Editing a minibinder against a Microbacterium FHA domain-containing protein

A loop methionine stands out among the largely polar residues of this site on the target, an FHA domain-containing protein from Microbacterium. Both helices of the starting 65-residue minibinder touch it. All structures here are computed, so every effect on binding is a prediction and not a measurement.

Target sequence: MTIRSLPPAAPVSLGAGARVLAVLTWDDGSRIAVYGPALCGRNPAAEWGLASIPVRDETLSLSRTHFEIGGDAAGAWIADRHSMNGTVLVRDGGRHPLVAGLPTTLRAGDRLELGDRTAVVGIGS

Starting design: PSPIIRDLSFGIATHEADIAEFKELLANSSSPRRRRTLTENIRKAQDVKDELEQLLREQEAAEAQ

Co-folded model of the target and the binder:
């Protein structure tokens, strides 16, 4: 029998807890699956209900908490968390600096530029 | 507090943490290039923090009505 490693008070989430909101493929080739709301950055702050996704930042070009990624009925979204260098969405050849605090719906193939790091968004089908 | 006030307050706190971290790294760095990067980062983070503090004051005033 496989492991019952989850705590007894596991959330009510049915199959939804395994749903992938997005996959971030970073410029170093790493792929990070996003299963729920998360903060991303050099050393993201702890916030209740949000996972932390640290991003390697050797050039110190990211904020500790740079952007938030989450999901709703329309799909996955991203919002800049008032980063010092901003977050840019590249889509269909256009560059779109994000307005801090304003969620923007993600699409497969979007490229995110944040400081010296970039990631390509994958959306499950 | 409203979601907007919480977002602004969170942003202020995270930039305060960034500034503190950069100042500590600066105090312990001898590399001229790294020191220039840290000094610029502190300036940028302070500028964002100052803007957020102004936005927070405006939002609090609007919600107090």
């Amino acid at each position: 029998m496989t492991i019952r490693s989850l705590p007894p008070a596991a959330p009510v989430s049915l199959g939804a807890g395994a749903r992938v909101l997005a996959v971030l493929t970073w410029d170093d080739g790493s792929r990070i699956a996003v299963y729920g709301p998360a903060l991303c950055g050099r050393n993201p702050a702890a916030e209740w209900g949000l996972a932390s996704i640290p991003v390697r930042d050797e050039t110190l070009s990211l904020s500790r908490t740079h952007f938030e990624i989450g999901g709703d009925a329309a799909g996955a979204w991203i919002a800049d968390r008032h980063s010092m260098n901003g977050t840019v969405l590249v889509r269909d050849g256009g560059r779109h600096p994000l307005v801090a605090g304003l969620p923007t719906t993600l699409r497969a193939g979007d490229r995110l530029e944040l400081g010296d790091r970039t990631a390509v968004v994958g959306i499950g089908s | 507090p409203s979601p907007i006030i919480r977002d602004l307050s969170f942003g202020i706190a995270t930039h305060e943490a960034d500034i503190a971290e950069f100042k500590e790294l600066l105090a312990n760095s001898s590399s001229p290039r790294r020191r220039r990067t840290l000094t610029e980062n502190i300036r940028k983070a302070q500028d964002v923090k100052d803007e957020l503090e102004q936005l927070l004051r405006e939002q609090e005033a609007a919600e107090a009505q």

The methionine is the target's Met84. The binder's first helix also meets target Arg42, Arg64 and a patch around Thr65, while its second helix reaches target Leu60 and Asn85. Both touch target His82. Each candidate is an edit to the baseline, the best design so far.

The first candidate is H15L, in the first helix. The binder's His15 hydrogen-bonds to the backbone of target His82 and rests against Met84. Relative to the baseline, H15L makes the predicted interaction stronger, and it is carried forward. The leucine only grazes those residues. Elsewhere, binder Asp7 comes against target His82, while binder Ala17 and Val48 ease away from target Arg64 and His82, respectively. The contacts do not readily explain the gain, though the histidine ring may be an awkward fit.

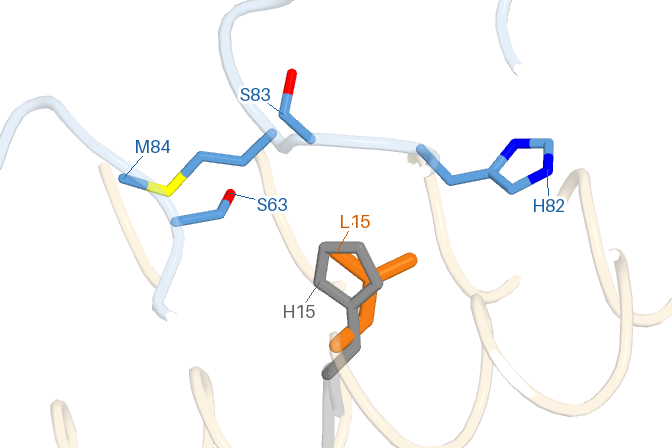
H15L near target Ser63, His82, Ser83 and Met84, with the old side chain gray, the new one orange and target residues blue. Each close-up shows one of several predicted models, with close polar atoms joined by dashes; a bond that most other predictions lack is treated as absent in the text.

E40K reverses a charge on the second helix, where binder Glu40 has no lasting contact with the target. For modelled binding, the edit is inconsequential, and the baseline stays. The lysine finds no steady partner either, so its charge probably lies too far from the target to matter.

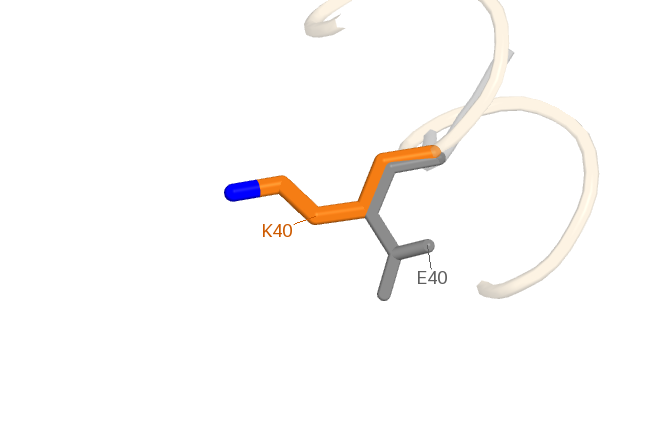
E40K, with no target residue close enough to draw.

N41I replaces the binder's Asn41, a second-helix residue that hydrogen-bonds to the backbone of target Leu60 and lies against Met84. The edit appears to impair predicted binding severely and is dropped. The binder can no longer be placed reliably on the target, so there are no new contacts to read. Isoleucine's branched hydrocarbon side chain cannot hydrogen-bond, which suggests that the amide helps anchor this helix.

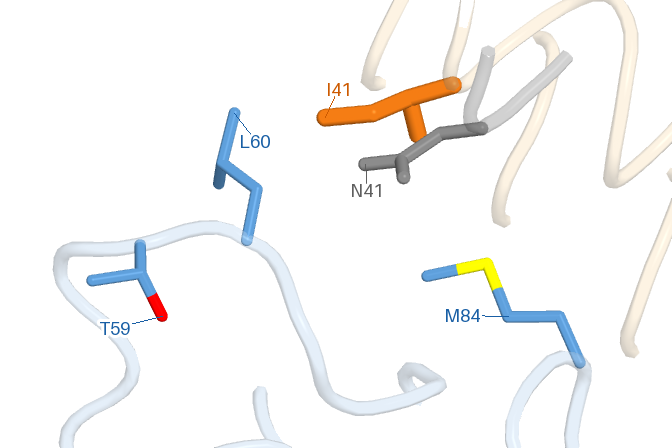
N41I with target Thr59, Leu60 and Met84.

F22L changes the binder's Phe22, whose ring reaches from the first helix to target Arg42 and Met84. It would seem that the edit leaves computed affinity far lower, so phenylalanine stays. Leucine hardly reaches either partner. A broad aromatic face suits both arginine's flat charged group and methionine's sulfur, and a smaller aliphatic side chain probably cannot stand in for it.

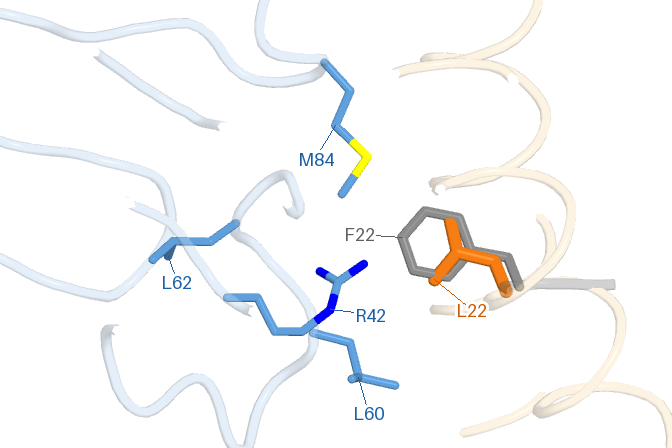
F22L with target Arg42, Leu60, Leu62 and Met84.

L15N edits the binder's Leu15, which only brushes target His82 and Met84. The modelled interaction is stronger than the baseline's, and this candidate becomes the new baseline. Asparagine hydrogen-bonds to the His82 backbone. Binder Asp7 also gains a salt bridge with target Arg81, and binder Val48 settles back against His82. A plausible reading is that the compact amide offers the bond that leucine cannot make, without the bulk of histidine's ring.

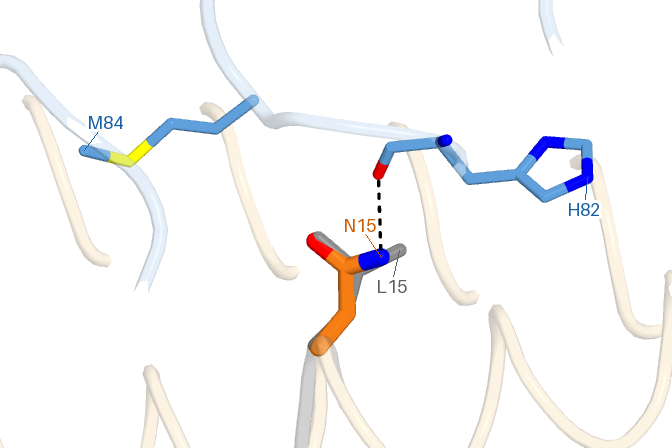
L15N with target His82 and Met84.

L38Y puts an aromatic ring on the second helix, where binder Leu38 leans on target Leu60. The edit is predicted to be neutral for binding and is not kept. Tyrosine leans on the same leucine, and binder Phe22 now touches it too. Either side chain seems to cover this hydrophobic spot adequately.

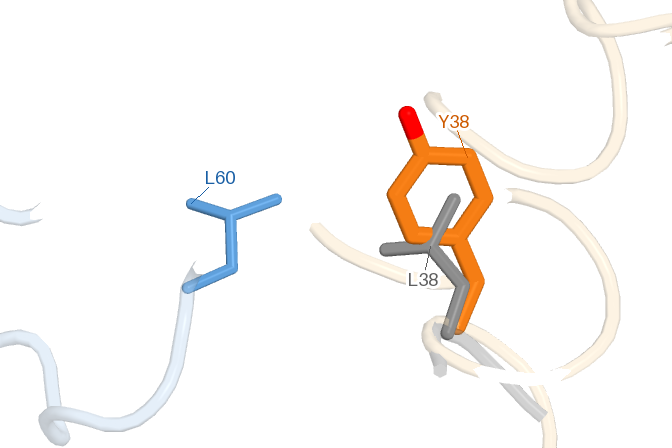
L38Y with target Leu60.

V48Y enlarges the binder's Val48, which sits on the second helix against target His82. It appears to impair modelled binding, and valine stays. Tyrosine hydrogen-bonds to His82 and presses on both it and target Ser83. Binder Asp18, Glu21 and Lys44 add contacts with target Ser63, Arg64 and Met84, respectively. However, binder Asp7 loses its salt bridge to target Arg81, and binder Phe10 leaves target Ala45 and Glu47. The large ring may shift the binder into a poorer overall fit despite the added contacts.

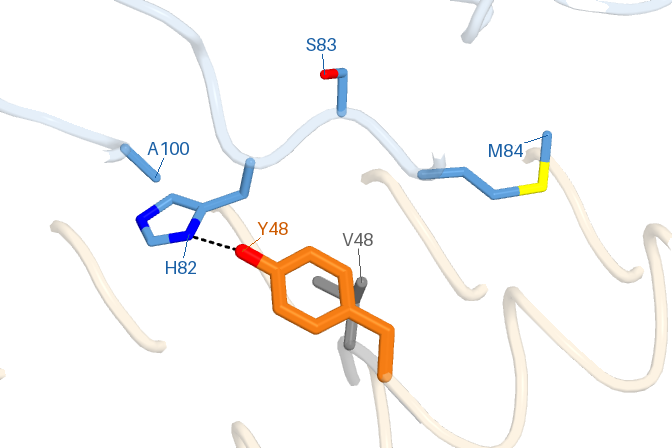
V48Y with target His82, Ser83, Met84 and Ala100.

V48Q swaps the same valine, resting on target His82, for a longer polar residue. Expected affinity comes out lower, and the baseline holds. Glutamine trades that packing for a hydrogen bond to the backbone of target Ser83, and the bridge from binder Asp7 to target Arg81 is again lost. Together with the tyrosine result, this suggests that a compact nonpolar side chain is worth more here than an extra hydrogen bond.

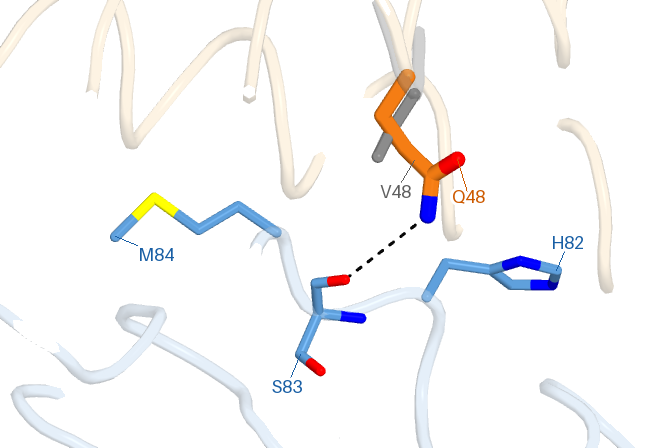
V48Q with target His82, Ser83 and Met84.

R34Y alters the binder's Arg34, early in the second helix and only in glancing contact with target Glu58 and Leu60. Relative to the baseline, the predicted interaction is neither stronger nor weaker, and the edit is set aside. Tyrosine settles on Leu60 while binder Leu38 loses its hold there, so one contact probably just replaces another.

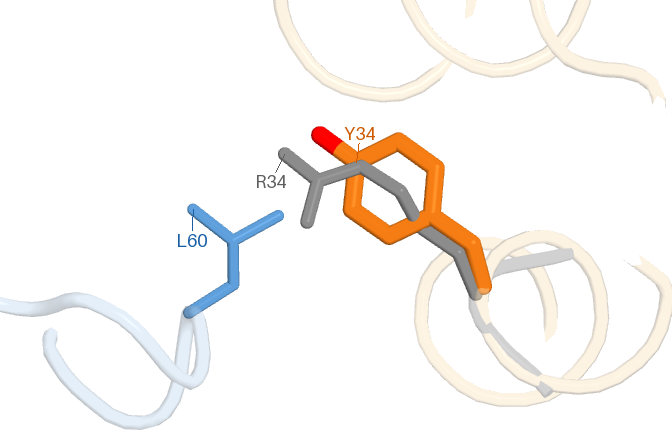
R34Y with target Leu60, the old binder laid onto the new pose.

A17Q lengthens the binder's Ala17, a first-helix residue that just skims target Arg64. For computed binding, the edit makes no real difference, and alanine stays. Glutamine also only skims the arginine, so the added length apparently finds nothing to hold.

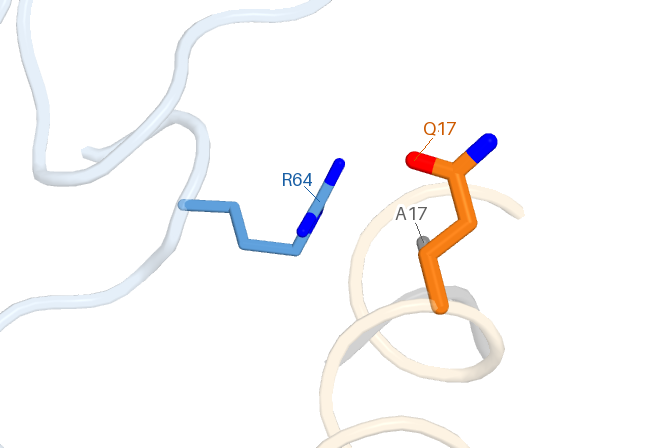
A17Q with target Arg64.

D18E adds a methylene to the binder's Asp18. This first-helix residue forms a salt bridge with target Arg42, hydrogen-bonds to the Arg64 backbone and nestles against Ser63 and Arg64. The edit appears to weaken predicted binding and is dropped. Glutamate keeps all those contacts, but binder Asp7 loses its bridge to target Arg81. Holding the same partners with a longer side chain may strain it or nudge the helix out of place.

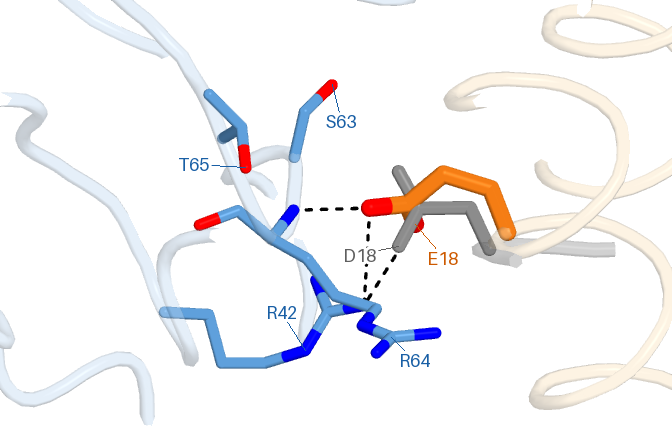
D18E with target Arg42, Ser63, Arg64 and Thr65.

T37L replaces the binder's Thr37, which lightly touches target Thr59 and Leu60 from the second helix. It would seem to leave modelled affinity where it was, so the baseline is unchanged. The new leucine lies against Leu60, but binder Leu38 no longer does. As with R34Y, neighbouring side chains seem to trade the same small patch.

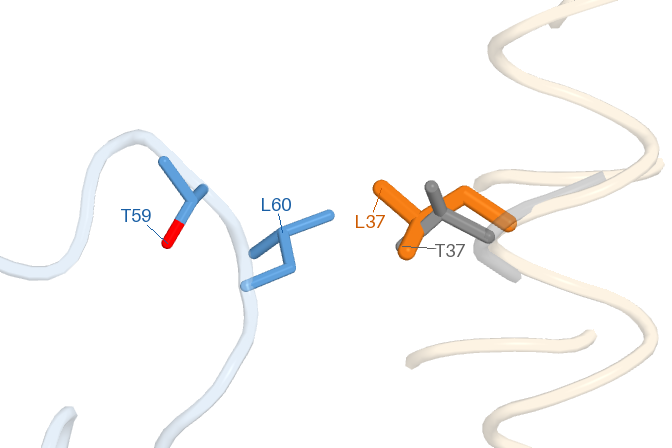
T37L with target Thr59 and Leu60.

F22I puts a branched aliphatic residue in place of binder Phe22, the ring lying on target Arg42 and Met84. The predicted interaction is much weaker than the baseline's, and the edit is discarded. Isoleucine keeps Met84, which binder Lys44 and Ala45 now also touch, but loses Arg42. The bridge from binder Asp7 to target Arg81 goes too. Both aliphatic replacements give up close contact with Arg42, so the ring's reach to that arginine probably matters more than hydrophobicity alone.

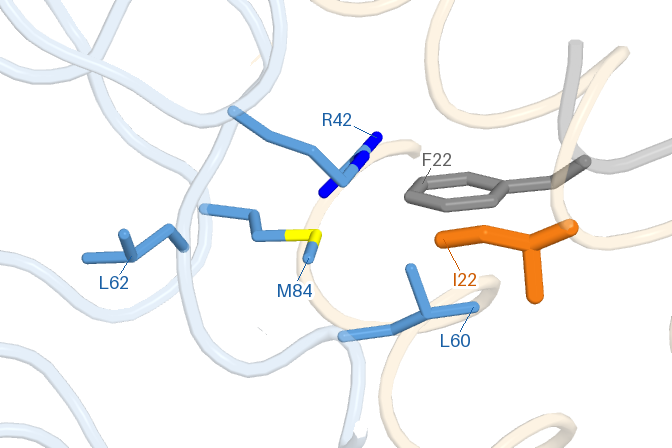
F22I with target Arg42, Leu60, Leu62 and Met84.

F10R brings a charge to the first helix, where binder Phe10 covers target Ala45, Glu47, Thr65 and Arg81. For predicted binding it is inconsequential, and phenylalanine stays. The arginine forms a salt bridge with Glu47 but also lies against the positively charged Arg81, which loses its bridge to binder Asp7. The new attraction plausibly offsets the repulsion and lost contacts, with nothing left over.

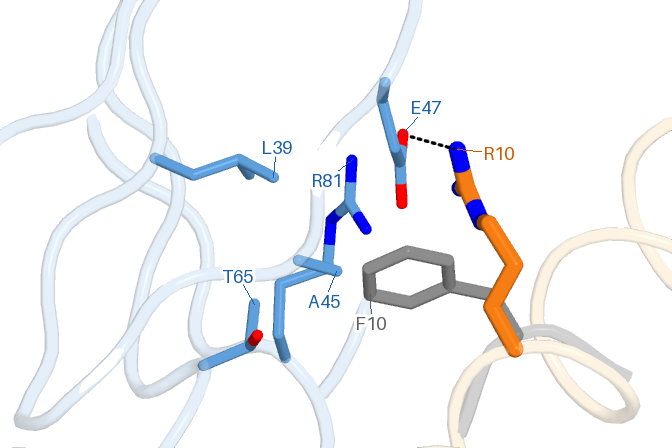
F10R with target Leu39, Ala45, Glu47, Thr65 and Arg81.

R34E reverses the charge of binder Arg34, at the fringe of target Glu58 and Leu60. It appears to have no effect on computed binding and is not carried forward. Glutamate merely grazes Leu60. With basic, aromatic and acidic residues all faring alike, this position probably contributes little.

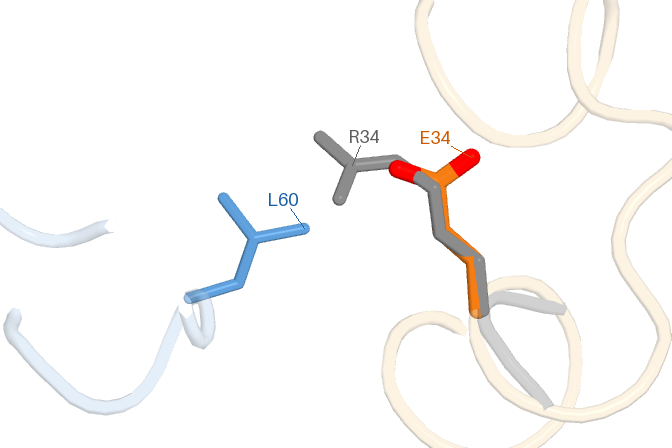
R34E with target Leu60, the old binder laid onto the new pose.

A17E places an acid at binder Ala17, which scarcely meets target Arg64. Predicted affinity would seem to stay where it was, and so does the baseline. Glutamate does form a salt bridge with Arg64. That arginine already pairs with binder Glu21, and another ion pair may only just repay the cost of shedding water and fixing a flexible side chain.

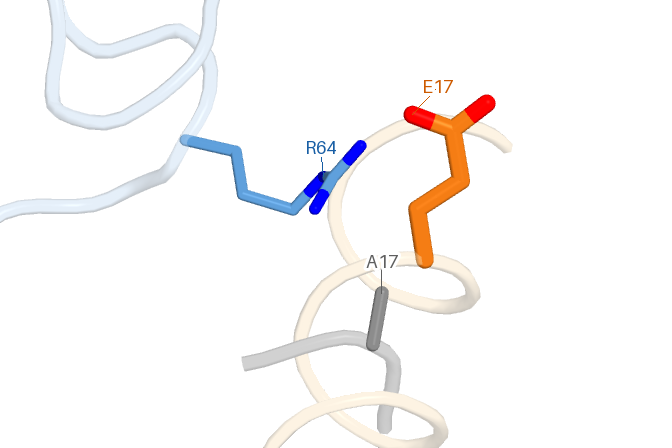
A17E with target Arg64.

L25K changes the binder's Leu25, late in the first helix and in faint contact with target Leu60. The modelled interaction is neither stronger nor weaker than the baseline's, and leucine stays. Lysine lies against Leu60, presumably through its hydrocarbon stem, but the contact seems too peripheral to count.

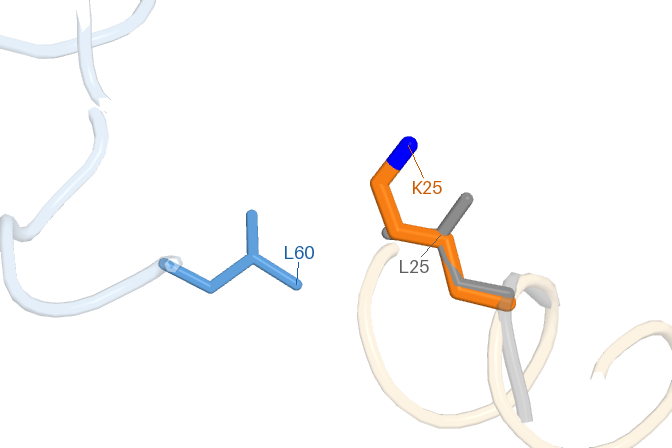
L25K with target Leu60.

The best design overall is the L15N candidate. It differs from the start only in having asparagine in place of the binder's His15, reached by way of leucine. It is predicted to bind far better than the starting design, and its interface is modelled with confidence.

Final design: PSPIIRDLSFGIATNEADIAEFKELLANSSSPRRRRTLTENIRKAQDVKDELEQLLREQEAAEAQ

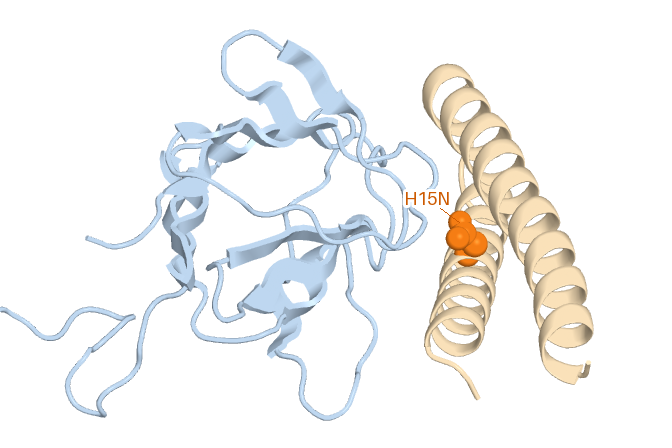
The whole final complex, with the target pale blue, the binder pale orange and the changed side chain, binder Asn15, as orange spheres.

On the binder's first helix, the predictions favor an aromatic ring at position 22, lying across target Arg42 and Met84. They favor a short acid at 18, joining target Arg42 and the Arg64 backbone, and a small amide at 15, bonded to the backbone of target His82. On the second helix, they favor asparagine at 41 for the backbone of target Leu60, and a compact nonpolar residue at 48 against His82. Binder Asp7 and Glu21 add salt bridges to the target's arginines, and binder Thr14, Lys44 and Leu52 also touch the target, though no candidate tests these positions.

The predictions disfavor aliphatic replacements at binder position 22, isoleucine at 41, a longer acid at 18 and larger hydrogen-bonding residues at 48. Binder positions 10, 17, 25, 34, 37, 38 and 40 tolerate the edits tried, but neither new salt bridges nor new packing around target Leu60 brings a predicted gain. In the models, this target rewards short polar side chains that meet the backbone of its loops, together with a well-placed aromatic ring.